# Side-chain changes in a minibinder for the hydrolase Cof

The target was the HAD superfamily hydrolase Cof from Mycoplasmatota.

Target sequence: MTNKWAIFSDVDGTIYPFPEKQLTQVNINKIEELNQKGVPFILNTGNPPYQKIQRLADQFKSPYIVCSNGALVFDNFAKKTIFIEKMPLSEVKKIWEVSNITNSPLYYFGTDKYYFKDMPKQWHDFLVEFCEYDQFITHGEIVDDIHKIEVYGESEVIERFYAEAMKHDIDLNIINLKTHIEITKKGVSKASGMRWVCENAFNMSVEQAMAIGDSPNDISMLEAAGYSYAMDNADKLTKSKAKYYTSDVRQNGLAEAIDDYLYRSDFELKRAVSQRGKQK

Starting binder sequence: DDDDDEDDDKFIKLLKKLIEEVQKVVDKSGNPEDKRFLSDLMYLTMYLQGHAKVDPDKFKRYKKELKKLIKRFEKRYGNNPNIMDVFRDLLNN

Predicted structure:
Amino acid sequence: MTNKWAIFSDVDGTIYPFPEKQLTQVNINKIEELNQKGVPFILNTGNPPYQKIQRLADQFKSPYIVCSNGALVFDNFAKKTIFIEKMPLSEVKKIWEVSNITNSPLYYFGTDKYYFKDMPKQWHDFLVEFCEYDQFITHGEIVDDIHKIEVYGESEVIERFYAEAMKHDIDLNIINLKTHIEITKKGVSKASGMRWVCENAFNMSVEQAMAIGDSPNDISMLEAAGYSYAMDNADKLTKSKAKYYTSDVRQNGLAEAIDDYLYRSDFELKRAVSQRGKQK
Amino acid sequence: DDDDDEDDDKFIKLLKKLIEEVQKVVDKSGNPEDKRFLSDLMYLTMYLQGHAKVDPDKFKRYKKELKKLIKRFEKRYGNNPNIMDVFRDLLNN
């Protein structure tokens, strides 16, 4: 029997502290050890596969990135999208209606192009500066190639959009993070993206995988993975949904969790093999 | 309690005032370092706003990170009294 290991990690608040984004040498060394052992380290992020996230995955030699909260899987070695969950156009039209009723801007993602609808210049410039990507459409139209929609703005804009959206019969995931709203196809989650990679790229079960995160959008993968870790800096709800805890992001919690996963999963496999032998 | 909520709201209002003043500098200078500072301010403000009255521990965390950020930029804006006045108010809150 051969152990299969795969690690799915949130980025901000898990790999490095946010907003300073400084990697520790301990975490860098641990991820290099995974590479030497052939254990894939996979980013699982709310972000689309813009250049900044691709370079982070390059640094870690990650073969895949689960992007857009599971709506898209990016093959980082081949530099192409290999899986995408597009929202039905009929449901996207309902989001456009809500946006028009509430005068709310939209930021939304196609396979290769990122779009703005009615985005104020200051927010547009902020979002462009945040990403390293060059295929933006400032005055976008509805297209039948949208896998994620986000709403940014003042707290009143966010809450007004969310309240109006809840009045409509919309069959999408609509998540109010208070910082912004994230919208994806129904059934999409970090767990569904992780499961797709496990099954289709690694030929393994999510029960063999490690998941680690610090925020509510990580809960789905923390519940689904066989080995899941919440950072000490996570909120109480997120901590309650992980199977294990680890140290704060500033205290190398990622490296600690990786060591525990490799030890724990290997120990459990050895016990299972021993028990099968005894039954003979 | 109500007093903590009002303090958080005051802090966010001060931060939005800082963003306003830094935006004026960016509009005039176009300097990349001013643009990066403005972007970082907007990003932290988004998280402070989102966690106000929702997650006190995260609000306190992002508030601490904001204070570190503005301390790093004090020298750069030392000759701008409008920005420095807001820095002092934020650091004392």

The structures and the effect of every change were computed, not measured.

## 1. L44->V, M46->G and G50->Y

On binder helix 2, L44 rested against target P19, M46 lay against Y152 and T179, and G50 grazed K178 and T179. The variant was predicted to be strongly deleterious, so the starting design remained the current lead. No reliable binding mode emerged. Lost methionine packing, a glycine-weakened helix or crowding by tyrosine could each have contributed.

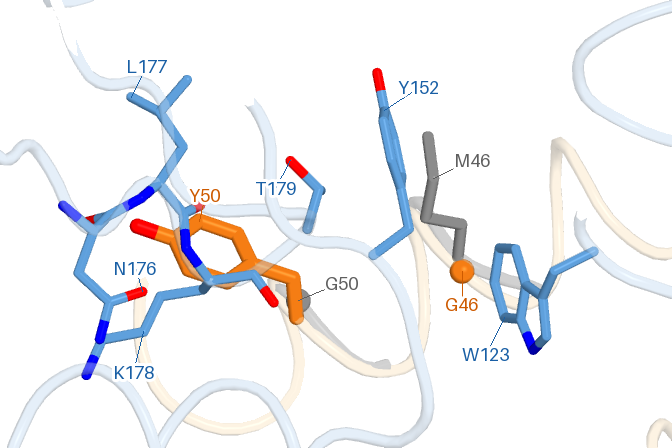
G50->Y and M46->G overlaid on the earlier pose near target Y152, K178 and T179, with old side chains gray, new ones orange and target residues blue. Throughout, dashed lines are the polar contacts of just the one model drawn; the text counts only contacts that most of the models share.

## 2. Y47->H and Q49->E

Y47, on binder helix 2, touched target F18 and T179, while binder Q49 hydrogen-bonded to the target G153 backbone and contacted E154 and S155. Predicted affinity increased greatly, and this variant became the current lead.

H47 retained only target T179. E49 kept S155 but lost the hydrogen bond and sat near the similarly charged E154. These contacts did not explain the gain, and neither change was tested alone.

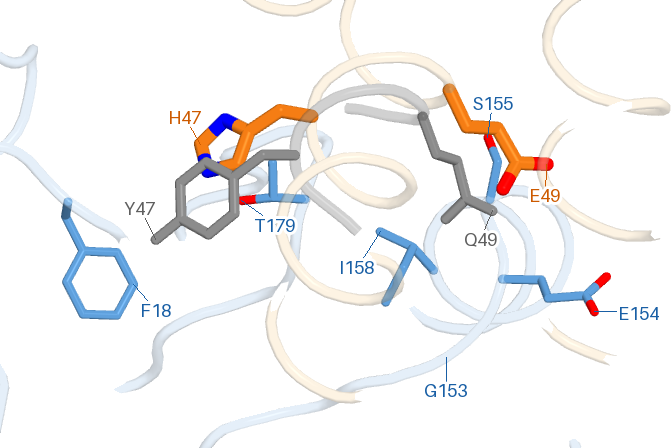
Y47->H and Q49->E beside target F18, G153, E154, S155 and T179.

## 3. I19->F, Q23->S and R36->D

On binder helix 1, I19 brushed target Q122 and Q23 hydrogen-bonded to it; R36 on helix 2 just reached target E129. The calculation strongly disfavored the combination, which was dropped. F19 settled against Q122, but S23 made no lasting contact and D36 put a negative charge near E129. The missing hydrogen bond and added repulsion probably outweighed the new packing.

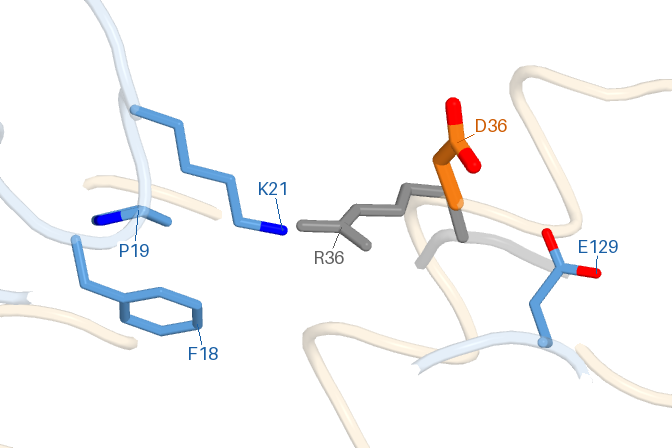
R36->D with target F18, P19, K21 and E129.

## 4. Q23->M, R36->K and M42->T

Binder Q23 supplied the hydrogen bond to target Q122, R36 skimmed E129, and M42 on helix 2 nestled against Q122, W123 and F126. The changes were predicted to be harmful and were not kept.

M23 touched Q122 without hydrogen bonding, K36 grazed target P19, and T42 reached only W123 and F126. Although binder Y43 gained contact with P19, the reduced interaction with Q122 may have mattered more.

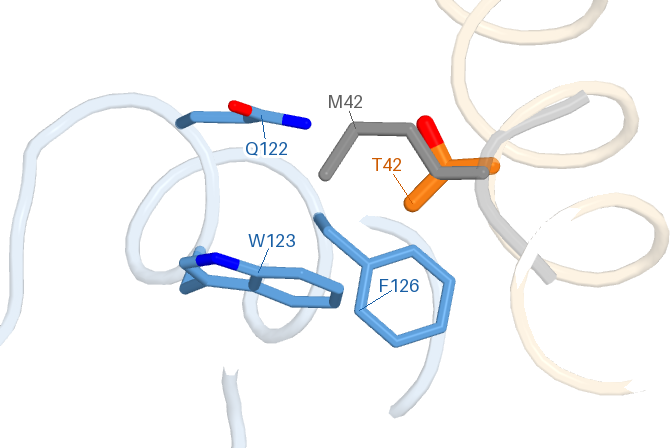
M42->T beside target Q122, W123 and F126.

## 5. S39->Y and M42->R

On binder helix 2, S39 lay against target E129, and M42 covered Q122, W123 and F126. Predicted affinity decreased sharply, leaving the current lead in place. The binder could not be positioned with confidence. Arginine plausibly paid a price for burying its charge at the aromatic patch, and tyrosine may have been too large for position 39.

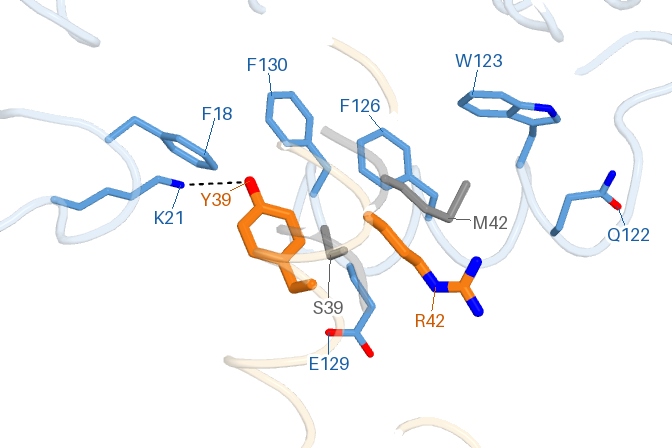
S39->Y and M42->R near target Q122, W123, F126 and E129.

## 6. K35->A, M42->V and E49->A

Along binder helix 2, K35 lightly touched target E129, M42 met Q122, W123 and F126, and E49 contacted S155 near E154. This variant was predicted to be highly damaging and was discarded. Its placement was uncertain. Valine is short and β-branched, so it may have lacked methionine's reach and suited the helix less well, though the alanines could also have contributed.

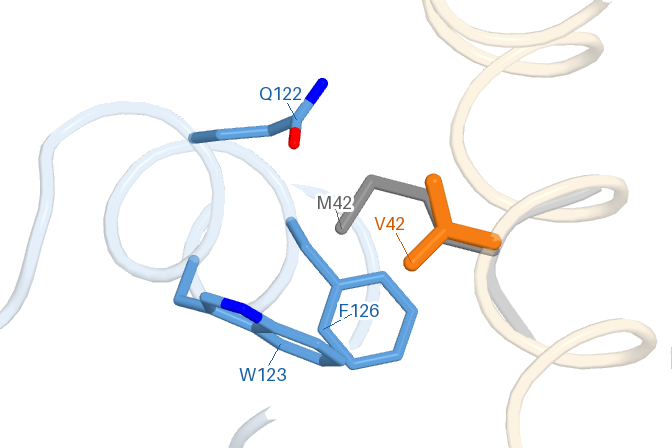
M42->V superimposed on the earlier pose, with target Q122, W123 and F126.

## 7. P32->A and K35->R

Early in binder helix 2, P32 had no persistent target contact, and K35 only brushed target E129. The pair was predicted to be neutral, and the current lead stood. A32 likewise found no steady partner, while R35 packed against E129 and formed a salt bridge. Such a bridge may add little when water competes for both charges.

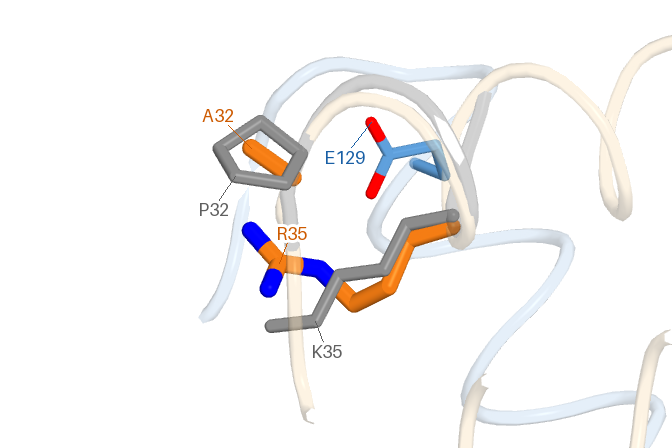
P32->A and K35->R with target E129.

## 8. R36->L and M46->S

Binder R36 made glancing contact with target E129, whereas M46 sat among target W123, F126, Y152 and T179. Replacing both was heavily disfavored by the calculation, and neither change was retained. No dependable pose was obtained. A small, polar serine probably left the largely aromatic pocket unfilled, although its effect was not separated from that of L36.

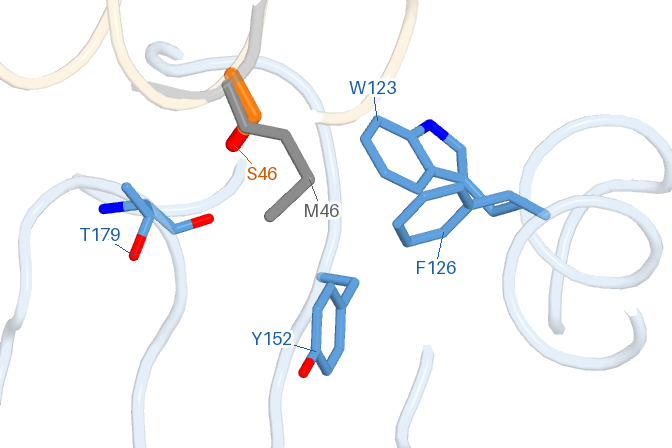
M46->S laid onto the earlier pose among target W123, F126, Y152 and T179.

## 9. S39->I, M46->I and K68->R

Binder S39 contacted target E129, M46 occupied its aromatic pocket, and K68 on helix 3 lay near the positively charged target R250. A large decrease in predicted affinity ruled the variant out.

I39 touched target F126, E129 and F130, R68 leaned on R250, and binder R72 gained contact with target E20. I46, however, lost Y152. Added contacts may not have compensated for a poorer fit in the pocket, or I39 may have crowded its neighbors.

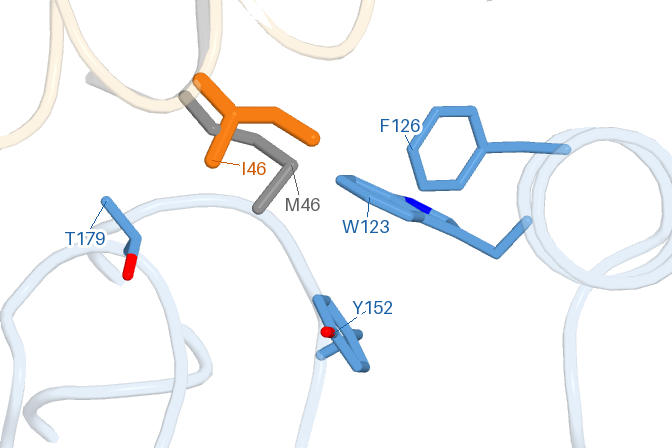
M46->I among target W123, F126, Y152 and T179.

## 10. Y43->R and E49->L

Y43 on binder helix 2 rested against target F18, F126 and F130, and binder E49 adjoined target S155 and E154. The variant was predicted to be very harmful and was set aside. It had no well-defined binding mode. Exchanging an aromatic ring for a charged group among phenylalanines was a likely cause, with the role of L49 unresolved.

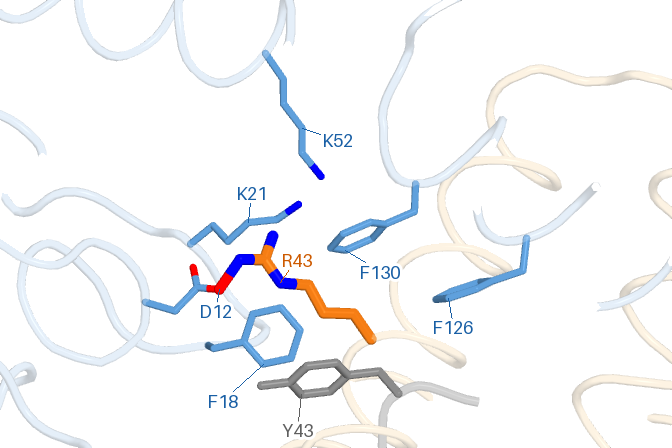
Y43->R near target F18, F126 and F130.

## 11. Q23->W and E49->D

Binder Q23 hydrogen-bonded to target Q122, and E49 touched target S155 close to E154. The calculation strongly disfavored this pair, so the current lead was unchanged.

W23 lay against target Q122 and D125. D49 hydrogen-bonded to the side chain and backbone of S155 but approached the acidic target E156. Losing the Q122 hydrogen bond, accommodating tryptophan or repulsion from E156 might have accounted for the decline.

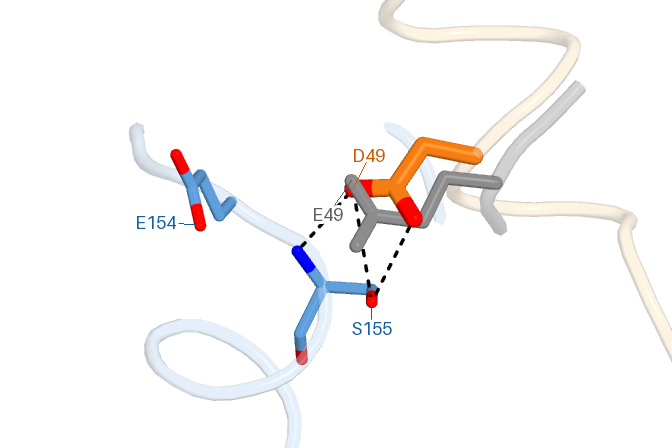
E49->D beside target E154 and S155.

## 12. E49->H and G50->Y

Binder E49 sat by target E154 and S155, and the adjacent G50 just reached target K178. These changes were predicted to be severely deleterious and were dropped. The complex could not be modelled confidently. Variant 1 had also carried Y50 and fared similarly, suggesting too little room for a large ring, though neither variant isolated it.

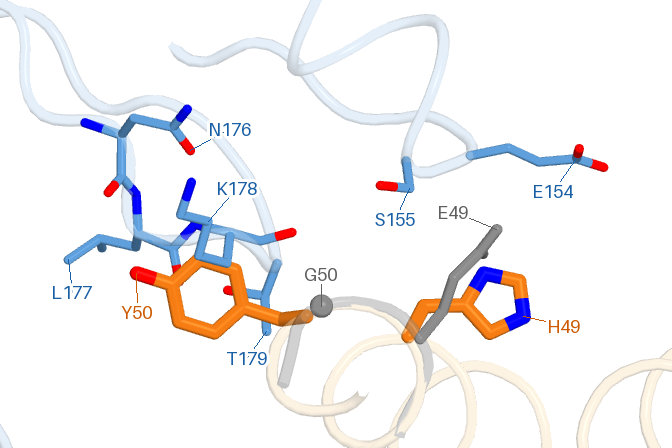
E49->H and G50->Y overlaid on the earlier pose near target E154, S155 and K178.

## 13. G50->A, R61->Y and K68->R

Binder G50 grazed target K178; on helix 3, R61 brushed target N233 and K68 lay near R250. The combination was predicted to be beneficial and became the current lead.

A50 now packed against K178, Y61 against N233, and R68 against R250 despite their like charges. Binder D55 gained a hydrogen bond to the target K236 backbone. Binder K58 formed a salt bridge with target D214 and a hydrogen bond to the N233 backbone, while E49 lost its S155 contact. Alanine may have steadied the helix and filled a small gap, and tyrosine may have helped seat helix 3, but no single change could be credited.

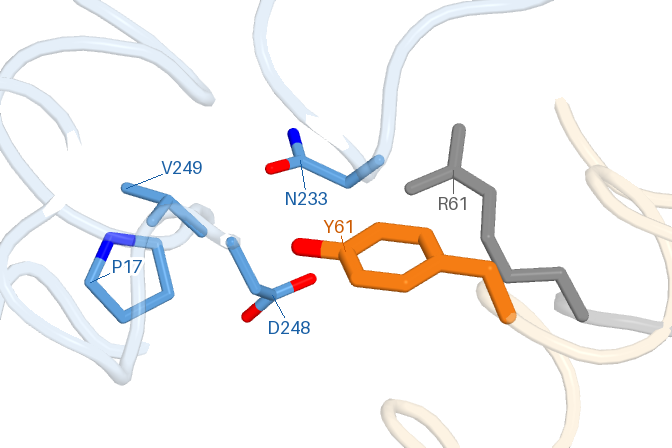
R61->Y with target P17, N233, D248 and V249.

## 14. D40->A, R68->H and R72->Q

D40 on binder helix 2 touched target P19, and R68 contacted R250. R72 on helix 3, also near R250, formed a salt bridge with target E20. Predicted affinity decreased, and the changes were not adopted.

A40 and H68 kept their packing partners, but Q72 scarcely reached E20. Losing that salt bridge and packing probably cost more than was gained by easing repulsion near R250.

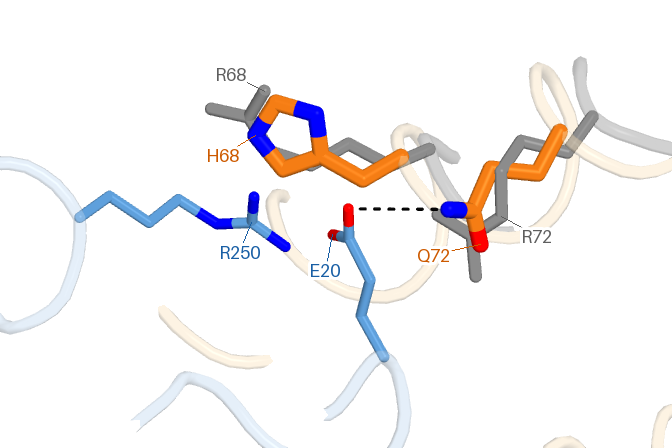
R68->H and R72->Q beside target E20 and R250.

## 15. R36->K and S39->A

Binder R36 skimmed target E129, and S39 rested against it. The changes were predicted to be tolerated, without a clear advantage, so the current lead was kept. K36 lightly touched target P19 and E129, and A39 preserved the E129 contact, suggesting that the serine hydroxyl was dispensable. Binder K16 lost its salt bridge to target E154 with no evident net cost.

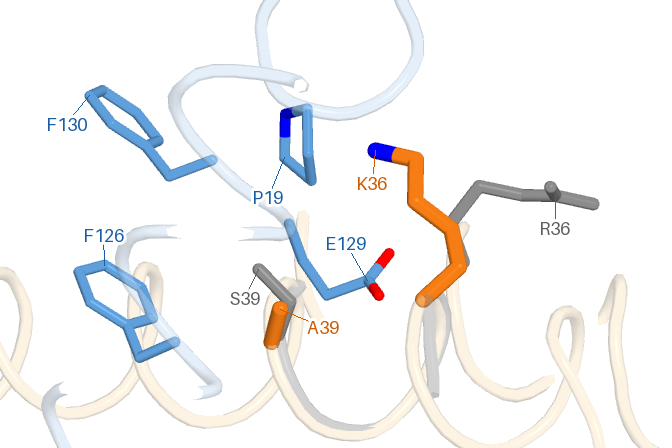
R36->K and S39->A near target P19, F126, E129 and F130.

## 16. M42->T and L44->Y

Binder M42 spanned target Q122, W123 and F126, while L44 lay on target P19. The pair was predicted to be damaging and was not carried forward.

Y44 kept P19 and added a hydrogen bond to target E20, but T42 again fell short of Q122. Binder Q23 lost its hydrogen bond to Q122, Y43 lost target F130, and D55 no longer sat near the acidic target D235. As in variant 4, threonine may have been too short to maintain the surrounding fit.

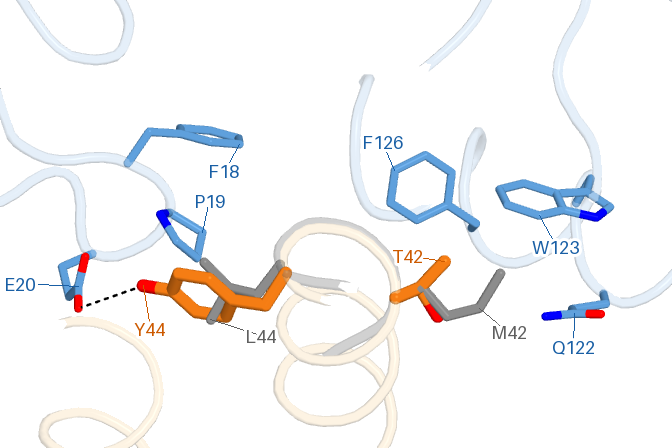
M42->T and L44->Y with target P19, E20, Q122, W123 and F126.

## What the target wants from a binder

The best design was variant 13, carrying Y47->H, Q49->E, G50->A, R61->Y and K68->R. Its interface was modelled confidently, and its predicted affinity was far above that of the starting design.

Final binder sequence: DDDDDEDDDKFIKLLKKLIEEVQKVVDKSGNPEDKRFLSDLMYLTMHLEAHAKVDPDKFKYYKKELKRLIKRFEKRYGNNPNIMDVFRDLLNN

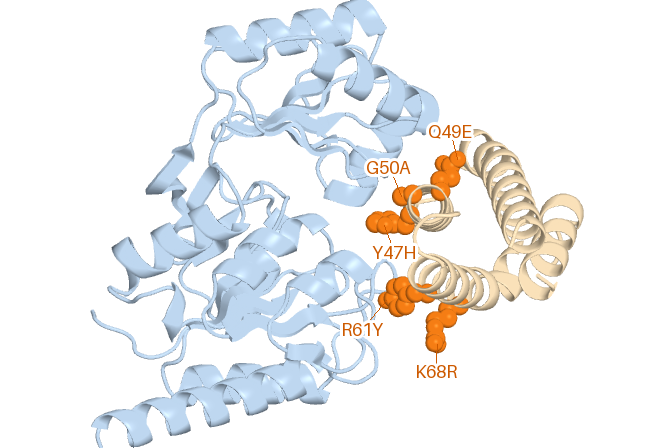
The final complex, with the target pale blue, the binder pale orange and side chains that differ from the start as orange spheres.

The predictions favored a hydrophobic center on binder helix 2: long, flexible methionines at 42 and 46 against the target's W123, F126 and Y152 patch, and an aromatic Y43 against F18, P19, F126 and F130. Small residues suited binder positions 39 and 50. H47 and E49 together brought the largest gain, for unclear reasons.

Around that center, the favored design paired binder Q23 with target Q122, K58 with D214, Y61 with N233, E65 with R250, and R72 with E20. Extra polar contacts did not guarantee improvement.

Because changes always came in groups, individual preferences remained inferences. The calculations argued against short, branched or charged replacements for the methionines, arginine at 43, bulky residues at 39 or 50, and giving up the polar contacts of Q23 or R72.